Side-chain requirements of a nanobody against a tellurite resistance protein

An aspartate in a long loop, with phenylalanines nearby in the chain, marks the surface examined here on the tellurite resistance protein of Alphaproteobacteria. Every structure and binding effect described was predicted by computation, and none was measured.

The target sequence, possibly a single domain, was: MSYVRWSRNVNSHKTPSNQRPEGLPDGVEPYRQSPVFTQDSVPDAFLQEHNTKDGVWAVIHVDSGKLFFEVPSTGTEKTLEAGDITVAEPVVPHRVEPIGAVSFWVEFWR

The starting binder, a 121-residue nanobody, was: EVQLVESGGGTVQPGGSLRLSCEVSGTIFGLYAMGWDRQAPGKQRELVATITSSGSTNYADSVKGRFAISRDKDKNTVYLEMNNLKPEDTAVYYCDVRVFDINELLEHHSWGQGTQVTVSS

Predicted complex (target, then binder):
Amino acid sequence: MSYVRWSRNVNSHKTPSNQRPEGLPDGVEPYRQSPVFTQDSVPDAFLQEHNTKDGVWAVIHVDSGKLFFEVPSTGTEKTLEAGDITVAEPVVPHRVEPIGAVSFWVEFWR
Amino acid sequence: EVQLVESGGGTVQPGGSLRLSCEVSGTIFGLYAMGWDRQAPGKQRELVATITSSGSTNYADSVKGRFAISRDKDKNTVYLEMNNLKPEDTAVYYCDVRVFDINELLEHHSWGQGTQVTVSS
């Protein structure tokens, strides 16, 4: 349900219904999606270390441009490009950073 | 939850100027867009101006070139500079914020009580 009047041009994004991202345990399913964020609208909180609650995986989808993804505790660093995804594990702190113009969104699984 | 305190409204003559302020407090984690709406008597609420977390702005056609939205990240305050005011700008102006709550994984839309702007000769 969206009550957002500012999002008159909200794009609906569908996860390919028959494709499961790698790195998710058996038995979890998608249940929520974030808004689409850009380099202009990404919340400051996402640029700093943050994490999901226990039992919640975040699947980051990059629609266009490039997005840096980092998990400091493991030393993981990735540059995601259009069409790329990555999975942030529950509780594990991570952050993202736009590399120029970017469009991305997050699908949450539990 | 965010809390919003609006100020700066008042009565001015046509051609006058006002500056609206909205102080945003509380948990601002996930704040990704801010702006101003307005509602004139007997009319639907309409979007006036928005500003994103990075500072990108957008305006309703009726106010372009006359109004300017800005923010002060250090004070978590959003401003609307209103110039060359017209009687048609008479309305209650509402500060409006959007938060993606990373704990609840939900978008929240919060707004204040509004501040009256009256443009009359």
């Amino acid at each position: 349900m969206s009550y957002v009047r500012w999002s008159r041009n909200v794009n609906s994004h569908k996860t390919p219904s028959n494709q499961r991202p790698e790195g998710l345990p058996d038995g979890v399913e998608p249940y929520r999606q974030s808004p689409v964020f850009t380099q202009d609208s990404v919340p400051d909180a996402f640029l700093q270390e943050h994490n999901t609650k226990d039992g919640v995986w975040a699947v980051i989808h990059v629609d266009s441009g490039k997005l840096f993804f980092e998990v400091p505790s493991t030393g993981t660093e990735k540059t995601l490009e259009a069409g790329d995804i990555t999975v942030a594990e529950p509780v594990v702190p991570h952050r993202v950073e736009p590399i120029g113009a970017v469009s991305f969104w997050v699908e949450f699984w539990r | 939850e965010v809390q919003l305190v609006e100020s700066g409204g008042g009565t001015v003559q046509p051609g006058g100027s006002l500056r609206l302020s909205c102080e945003v407090s509380g948990t601002i984690f996930g704040l990704y867009a801010m702006g101003w709406d307005r509602q004139a008597p007997g009319k639907q609420r309409e979007l006036v101006a928005t500003i994103t977390s990075s500072g990108s702005t957008n305006y309703a056609d009726s106010v372009k070139g006359r109004f300017a939205i800005s923010r002060d990240k250090d004070k978590n305050t959003v401003y609307l500079e209103m110039n060359n005011l017209k009687p048609e700008d008479t309305a209650v102006y509402y500060c409006d914020v959007r938060v993606f709550d990373i704990n609840e994984l939900l978008e929240h839309h919060s707004w204040g009580q509004g501040t009256q702007v009256t443009v009359s000769s």

Numbering runs sequentially along each chain rather than by an antibody scheme. Each variant was built on, and compared with, the best design so far, called the incumbent. The first incumbent had no reliable modelled position on the target.

Mutating Gly30 to Ser, Leu31 to Phe and Phe100 to Pro appeared to impair predicted binding. The first two lay in CDR1 and the third in CDR3. Neither design docked convincingly, so no contacts could explain the difference.

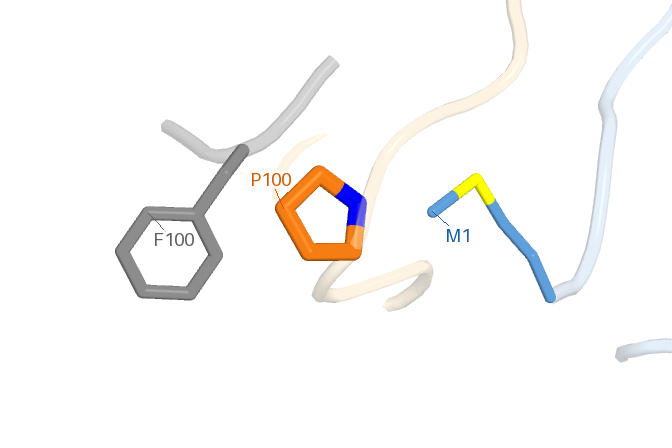
Phe100 to Pro near target Met1, with the old binder overlaid on the new pose; in close-ups, old side chains are gray, new ones orange and target residues blue. The close-ups each come from a single predicted structure, whose polar contacts are dashed; the text counts only contacts that most of the models share.

Leu31 to Ala, Asn103 to Arg and Leu105 to Pro boosted computed binding greatly, and this variant became the incumbent. A defined pose emerged, in which Pro105 of CDR3 lay against target Tyr31 and Phe108 and formed a backbone hydrogen bond with target Arg32. Ala31 only grazed target Pro43, as Arg103 did target Asn51 and Lys53. Proline may have stiffened the loop usefully, although its contribution was not isolated.

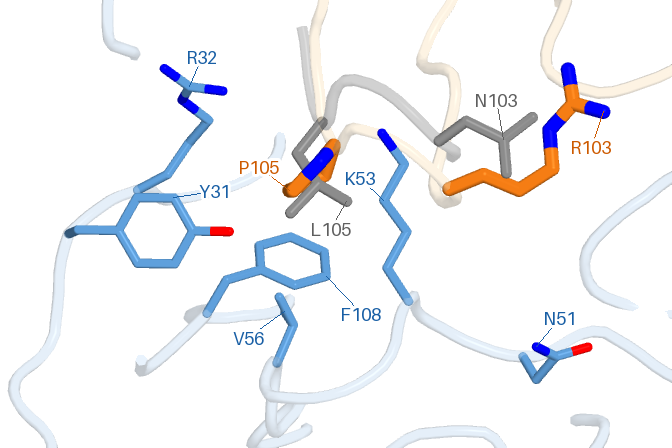
Leu105 to Pro and Asn103 to Arg, with target Tyr31, Arg32, Asn51, Lys53 and Phe108.

The binder bearing Thr52 to His, Ser54 to Asn and Phe100 to His was predicted to engage far less tightly than the incumbent. No dependable pose remained. In CDR2, Thr52 and Ser54 had hydrogen-bonded to target Asp40, while Phe100 had rested on target Ser34, Pro35, Phe37, Phe46 and Phe108. A polar and a largely hydrophobic anchor were altered together, and either could have mattered.

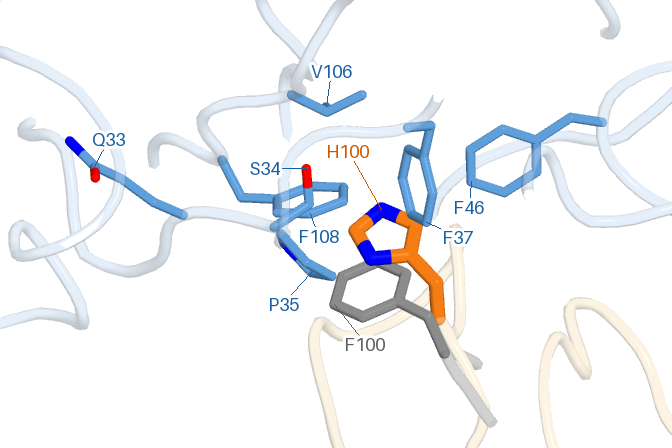
Phe100 to His, with target Ser34, Pro35, Phe37, Phe46 and Phe108.

Phe29 to Ser, Tyr32 to Phe and Ile102 to Phe appeared to improve modelled binding, and all three were carried forward. Ser29 kept the packing on target Ala45 and added backbone hydrogen bonds with it and Asp44. Phe32 retained the tyrosine's partners, target Pro35, Phe37, Ser41 and Pro43. Phe102 reached beyond target Phe46, His50 and Phe108 to Asn51, Thr52 and His94. These gains plausibly outweighed a lost salt bridge between binder Glu104 and target Lys53.

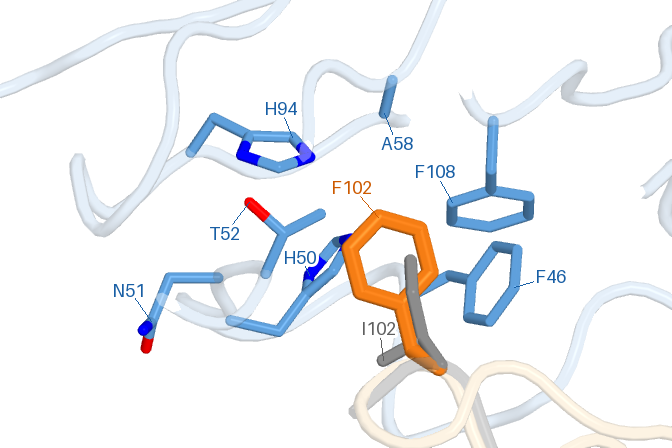
Ile102 to Phe, with target Phe46, His50, Asn51, Thr52, His94 and Phe108.

In the calculations, Phe32 to His with Ser54 to Ala severely compromised binding. The variant had no trustworthy pose. Histidine put a polar ring where phenylalanine had met target Pro35, Phe37 and Pro43, and alanine removed a hydroxyl beside target Asp40; either change might have been responsible.

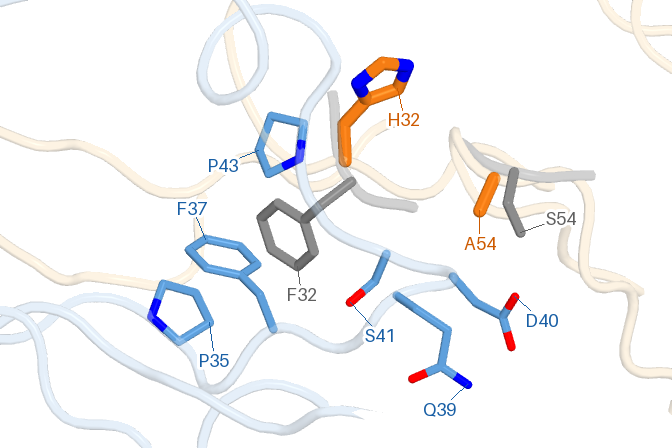
Phe32 to His and Ser54 to Ala, overlaid on the earlier pose, with target Pro35, Phe37, Asp40 and Pro43.

With Ser53 to Pro and Leu106 to Glu, the binder was expected to engage more tightly, and it replaced the incumbent. Pro53 exchanged hydrogen bonds to target Asp40 and Val42 for packing on Ser41 and Val42, while Glu106, like the leucine, merely brushed target Arg32. Binder Glu104 regained its salt bridge, though Ser54 and Ser56 each lost a contact with target Asp40. A more rigid CDR2 was one possible explanation.

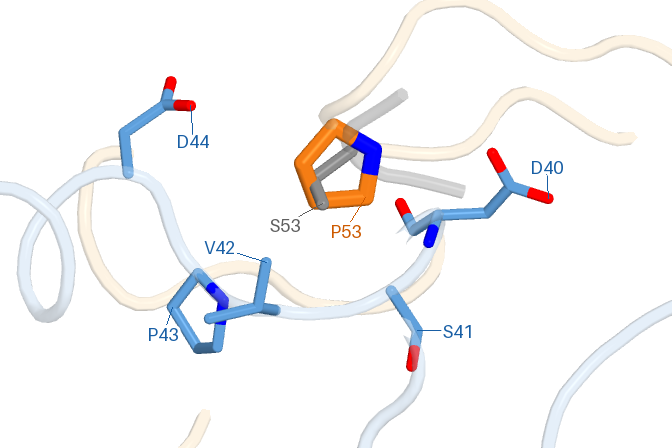
Ser53 to Pro, with target Asp40, Ser41 and Val42.

Ser29 to Tyr, Thr50 to Ser and Arg98 to Lys appeared to impair predicted binding greatly. Tyr29 still touched target Ala45 but lacked the backbone hydrogen bonds, as Phe29 had, suggesting that a ring fitted poorly here. Position 50 remained out of steady contact, and position 98 lost a faint touch on target Trp6. The pose shifted, and salt bridges from binder Arg71 and Glu104 to target Asp44 and Lys53 disappeared.

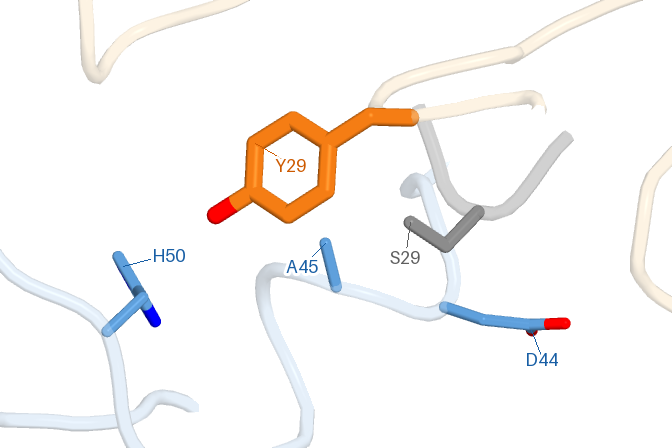
Ser29 to Tyr, with target Asp44, Ala45 and His50.

Gly30 to Ser, Thr50 to Ile and Asp96 to His were computed to be roughly neutral, leaving the incumbent in place. Ile50 gained packing on target Tyr3 and Trp6, position 96 lost its contact with that tryptophan, and Ser30 stayed marginal to the interface. Gains and losses may have cancelled.

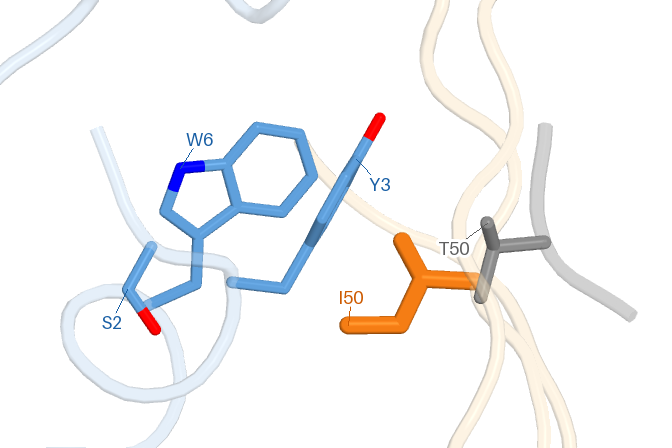
Thr50 to Ile, with target Ser2, Tyr3 and Trp6.

The binder bearing Ser29 to Leu and Phe102 to Ile was modelled to engage about as tightly as the incumbent, which was retained. Leu29 preserved the backbone hydrogen bonds and added packing on target Asp44, so serine itself was not required. Ile102 reached only target Ala45, Phe46 and His50, a smaller footprint for which the leucine may have compensated.

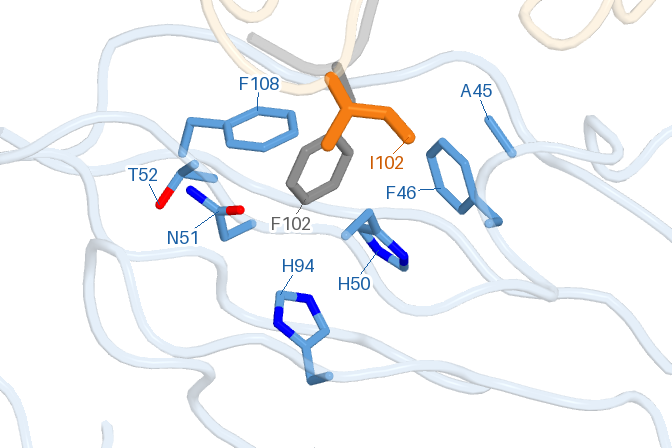
Phe102 to Ile, with target Ala45, Phe46, His50, His94 and Phe108.

Asp96 to Met appeared to improve predicted binding and was adopted. The aspartate had touched target Trp6, whereas methionine made no steady contact, so the benefit was probably indirect. Binder Ser54 and Ser56 recovered their contacts with target Asp40, while Pro53 left target Val42 and Arg71 lost its salt bridge.

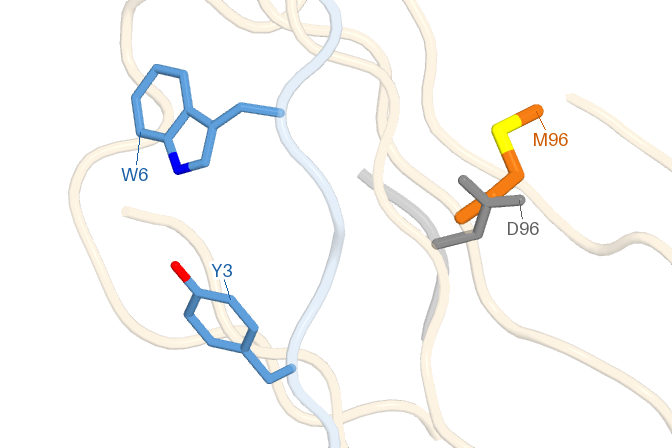
Asp96 to Met, with target Tyr3 and Trp6.

In the model, Thr52 to Ile compromised binding. Isoleucine still packed on target Asp40 but lost both the hydrogen bond to its backbone and the contact with Ser41, and binder Ser54 and Ser56 also loosened their hold. Since both side chains are branched, the threonine hydroxyl was probably what mattered.

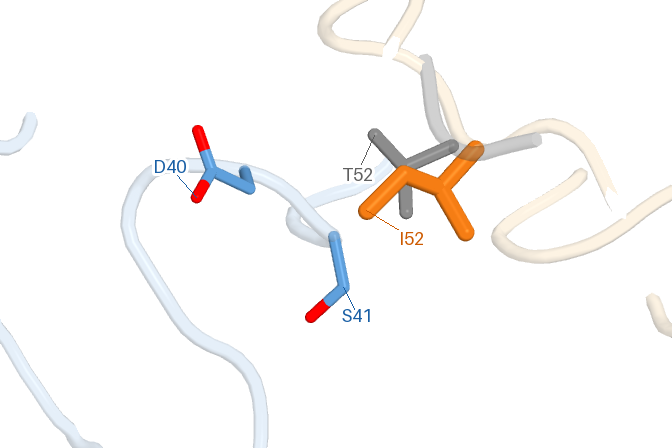
Thr52 to Ile, with target Asp40 and Ser41.

The variant carrying Phe32 to Asp, His109 to Gly and Ser110 to Asn was predicted to bind far less tightly than the incumbent. It could not be placed with confidence. The two CDR3 residues had made no steady target contact, which pointed to the charge introduced beside target Pro35, Phe37 and Pro43, although effects on loop shape could not be excluded.

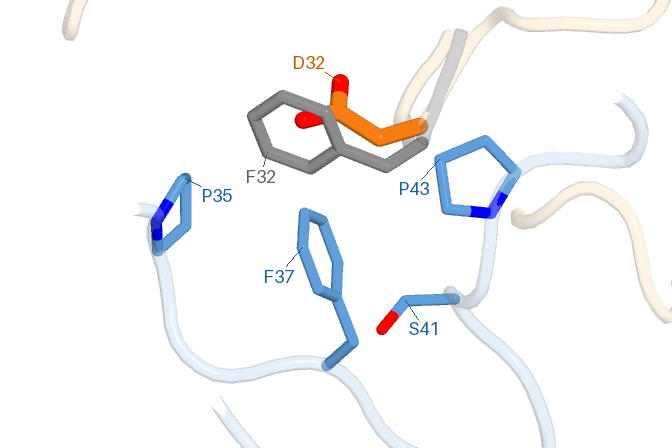
Phe32 to Asp, overlaid on the earlier pose, with target Pro35, Phe37, Ser41 and Pro43.

Phe100 to Trp appeared to weaken computed binding. The larger ring kept all its predecessor's partners and added target Arg32 and Gln33. However, binder Phe102 lost target Ala58 and Val106, and Arg103 stopped packing on target Lys53. The extra bulk seemed to unseat the neighbouring part of CDR3.

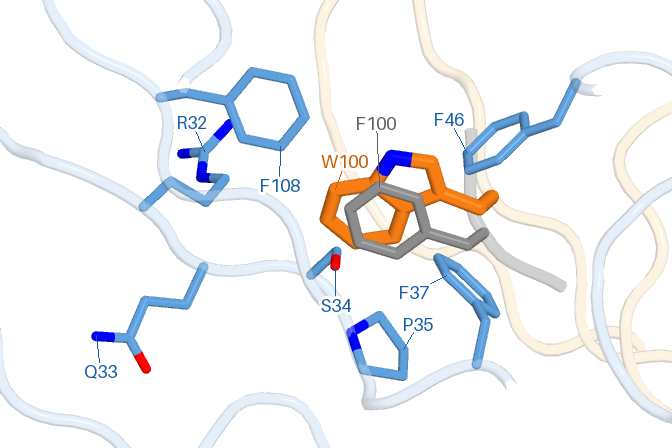
Phe100 to Trp, with target Arg32, Gln33, Pro35, Phe37, Phe46 and Phe108.

By the calculations, Phe102 to Leu compromised binding. Phenylalanine had occupied a pocket of target Phe46, His50, Asn51, Thr52, Ala58, His94, Val106 and Phe108, whereas leucine met only Ala45, Phe46 and His50. Binder Glu104 also lost its backbone hydrogen bond to target Lys53. This single mutation suggested that the ring's reach was valuable, and was consistent with compensation in the earlier Ile102 variant.

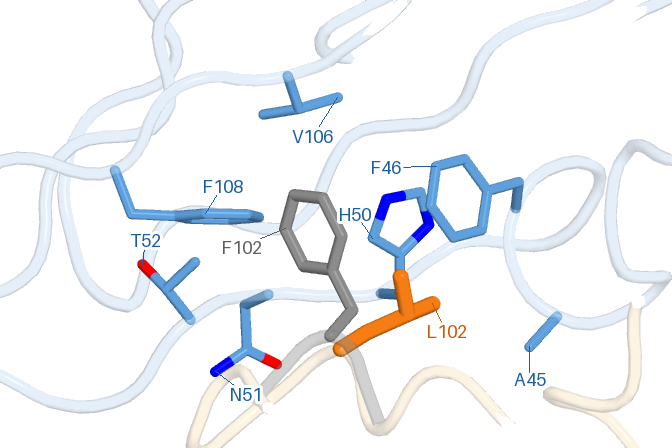
Phe102 to Leu, with target Ala45, Phe46, His50, Val106 and Phe108.

The binder bearing Thr52 to Tyr, Phe100 to Ser and His108 to Val was expected to engage much less tightly than the incumbent. No credible pose survived. His108 had made no steady contact, so the likelier causes were the loss of the ring against target Phe37, Phe46 and Phe108 and the added bulk beside target Asp40.

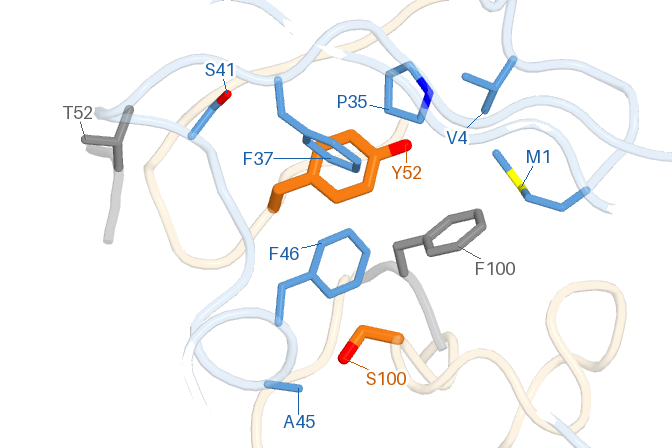
Phe100 to Ser and Thr52 to Tyr, with target Pro35, Phe37, Ser41 and Phe46.

Thr52 to Tyr, Pro53 to Asn and Phe102 to Val appeared to impair modelled binding severely. Tyr52 packed on target Asp40 and Ser41 without threonine's hydrogen bond, and Val102 touched only target His50 and Phe108. Binder Arg103 and Glu104 lost backbone bonds to target Lys53. New hydrogen bonds from Asn53 to target Asp40 and Val42 apparently could not offset these losses.

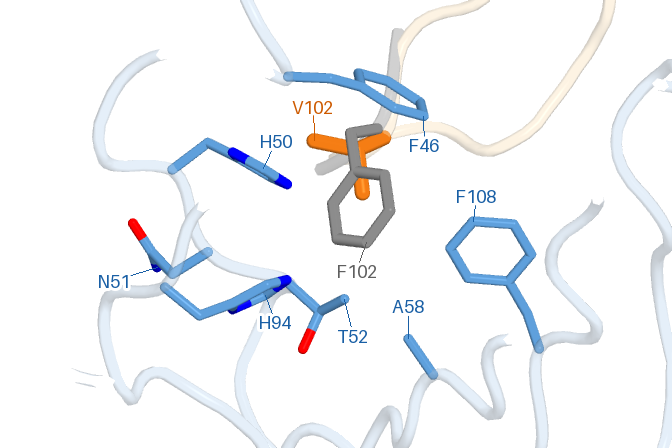
Phe102 to Val, with target Phe46, His50, Ala58, His94 and Phe108.

Phe32 to Tyr was computed to compromise binding. The ring kept target Pro35, Phe37 and Pro43 but lost Ser41. Binder Ser29 also lost its backbone bond to target Asp44 and its packing on Ala45, and Phe100 parted from target Phe46. Tyrosine had been tolerated earlier, but its hydroxyl probably made for a poorer fit.

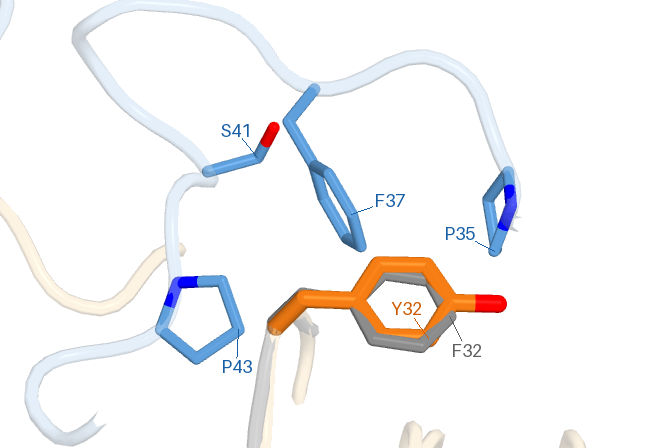
Phe32 to Tyr, with target Pro35, Phe37, Ser41 and Pro43.

With Pro53 to Ser, Ser54 to Gly and Phe102 to Leu, the binder was predicted to engage far less tightly than the incumbent. The pose moved, and although Ser53 bonded to the backbone of target Ser41 and Val42, Gly54 kept only a backbone bond to target Asp40. Leu102 again left much of the pocket untouched. The decline exceeded that for leucine alone, implicating the CDR2 mutations as well.

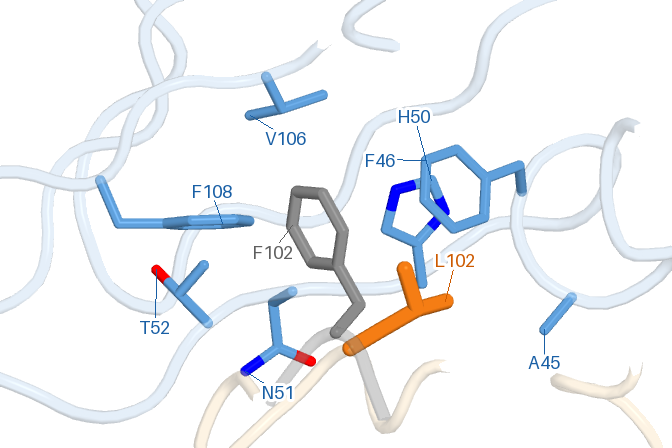
Phe102 to Leu, with target Ala45, Phe46, His50, Val106 and Phe108.

The best design overall was the one completed by Asp96 to Met, which also carried Ser29, Ala31, Phe32, Pro53, Phe102, Arg103, Pro105 and Glu106. It had a confidently modelled interface and was predicted to bind far better than the start.

Its sequence was: EVQLVESGGGTVQPGGSLRLSCEVSGTISGAFAMGWDRQAPGKQRELVATITPSGSTNYADSVKGRFAISRDKDKNTVYLEMNNLKPEDTAVYYCMVRVFDFREPEEHHSWGQGTQVTVSS

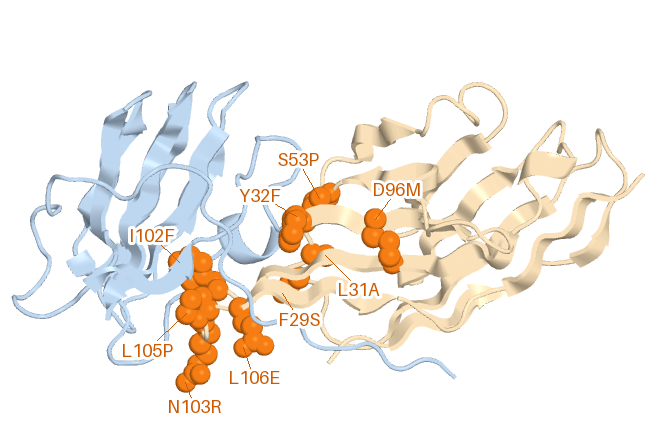
The final complex, with the target pale blue, the binder pale orange and side chains differing from the start as orange spheres.

The predictions favored three phenylalanines on the binder: Phe32 against target Pro35, Phe37 and Pro43, Phe100 across target Phe37, Phe46 and Phe108, and Phe102 in the pocket reaching target His94 and Val106. Around target Asp40 they favored the small hydroxyl side chains of Thr52 and Ser54, with Pro53 between them. Position 29 could be serine or leucine, both of which preserved backbone bonds to target Asp44 and Ala45. The best design also paired Lys73 with target Asp44, held target Lys53 with Arg103 and Glu104, and set Pro105 on target Phe108, though none of these was tested alone. The predictions argued against polar or enlarged replacements at binder positions 32 and 100, smaller side chains at 102, a ring at 29, and bulk or loss of the hydroxyl at 52 and 54.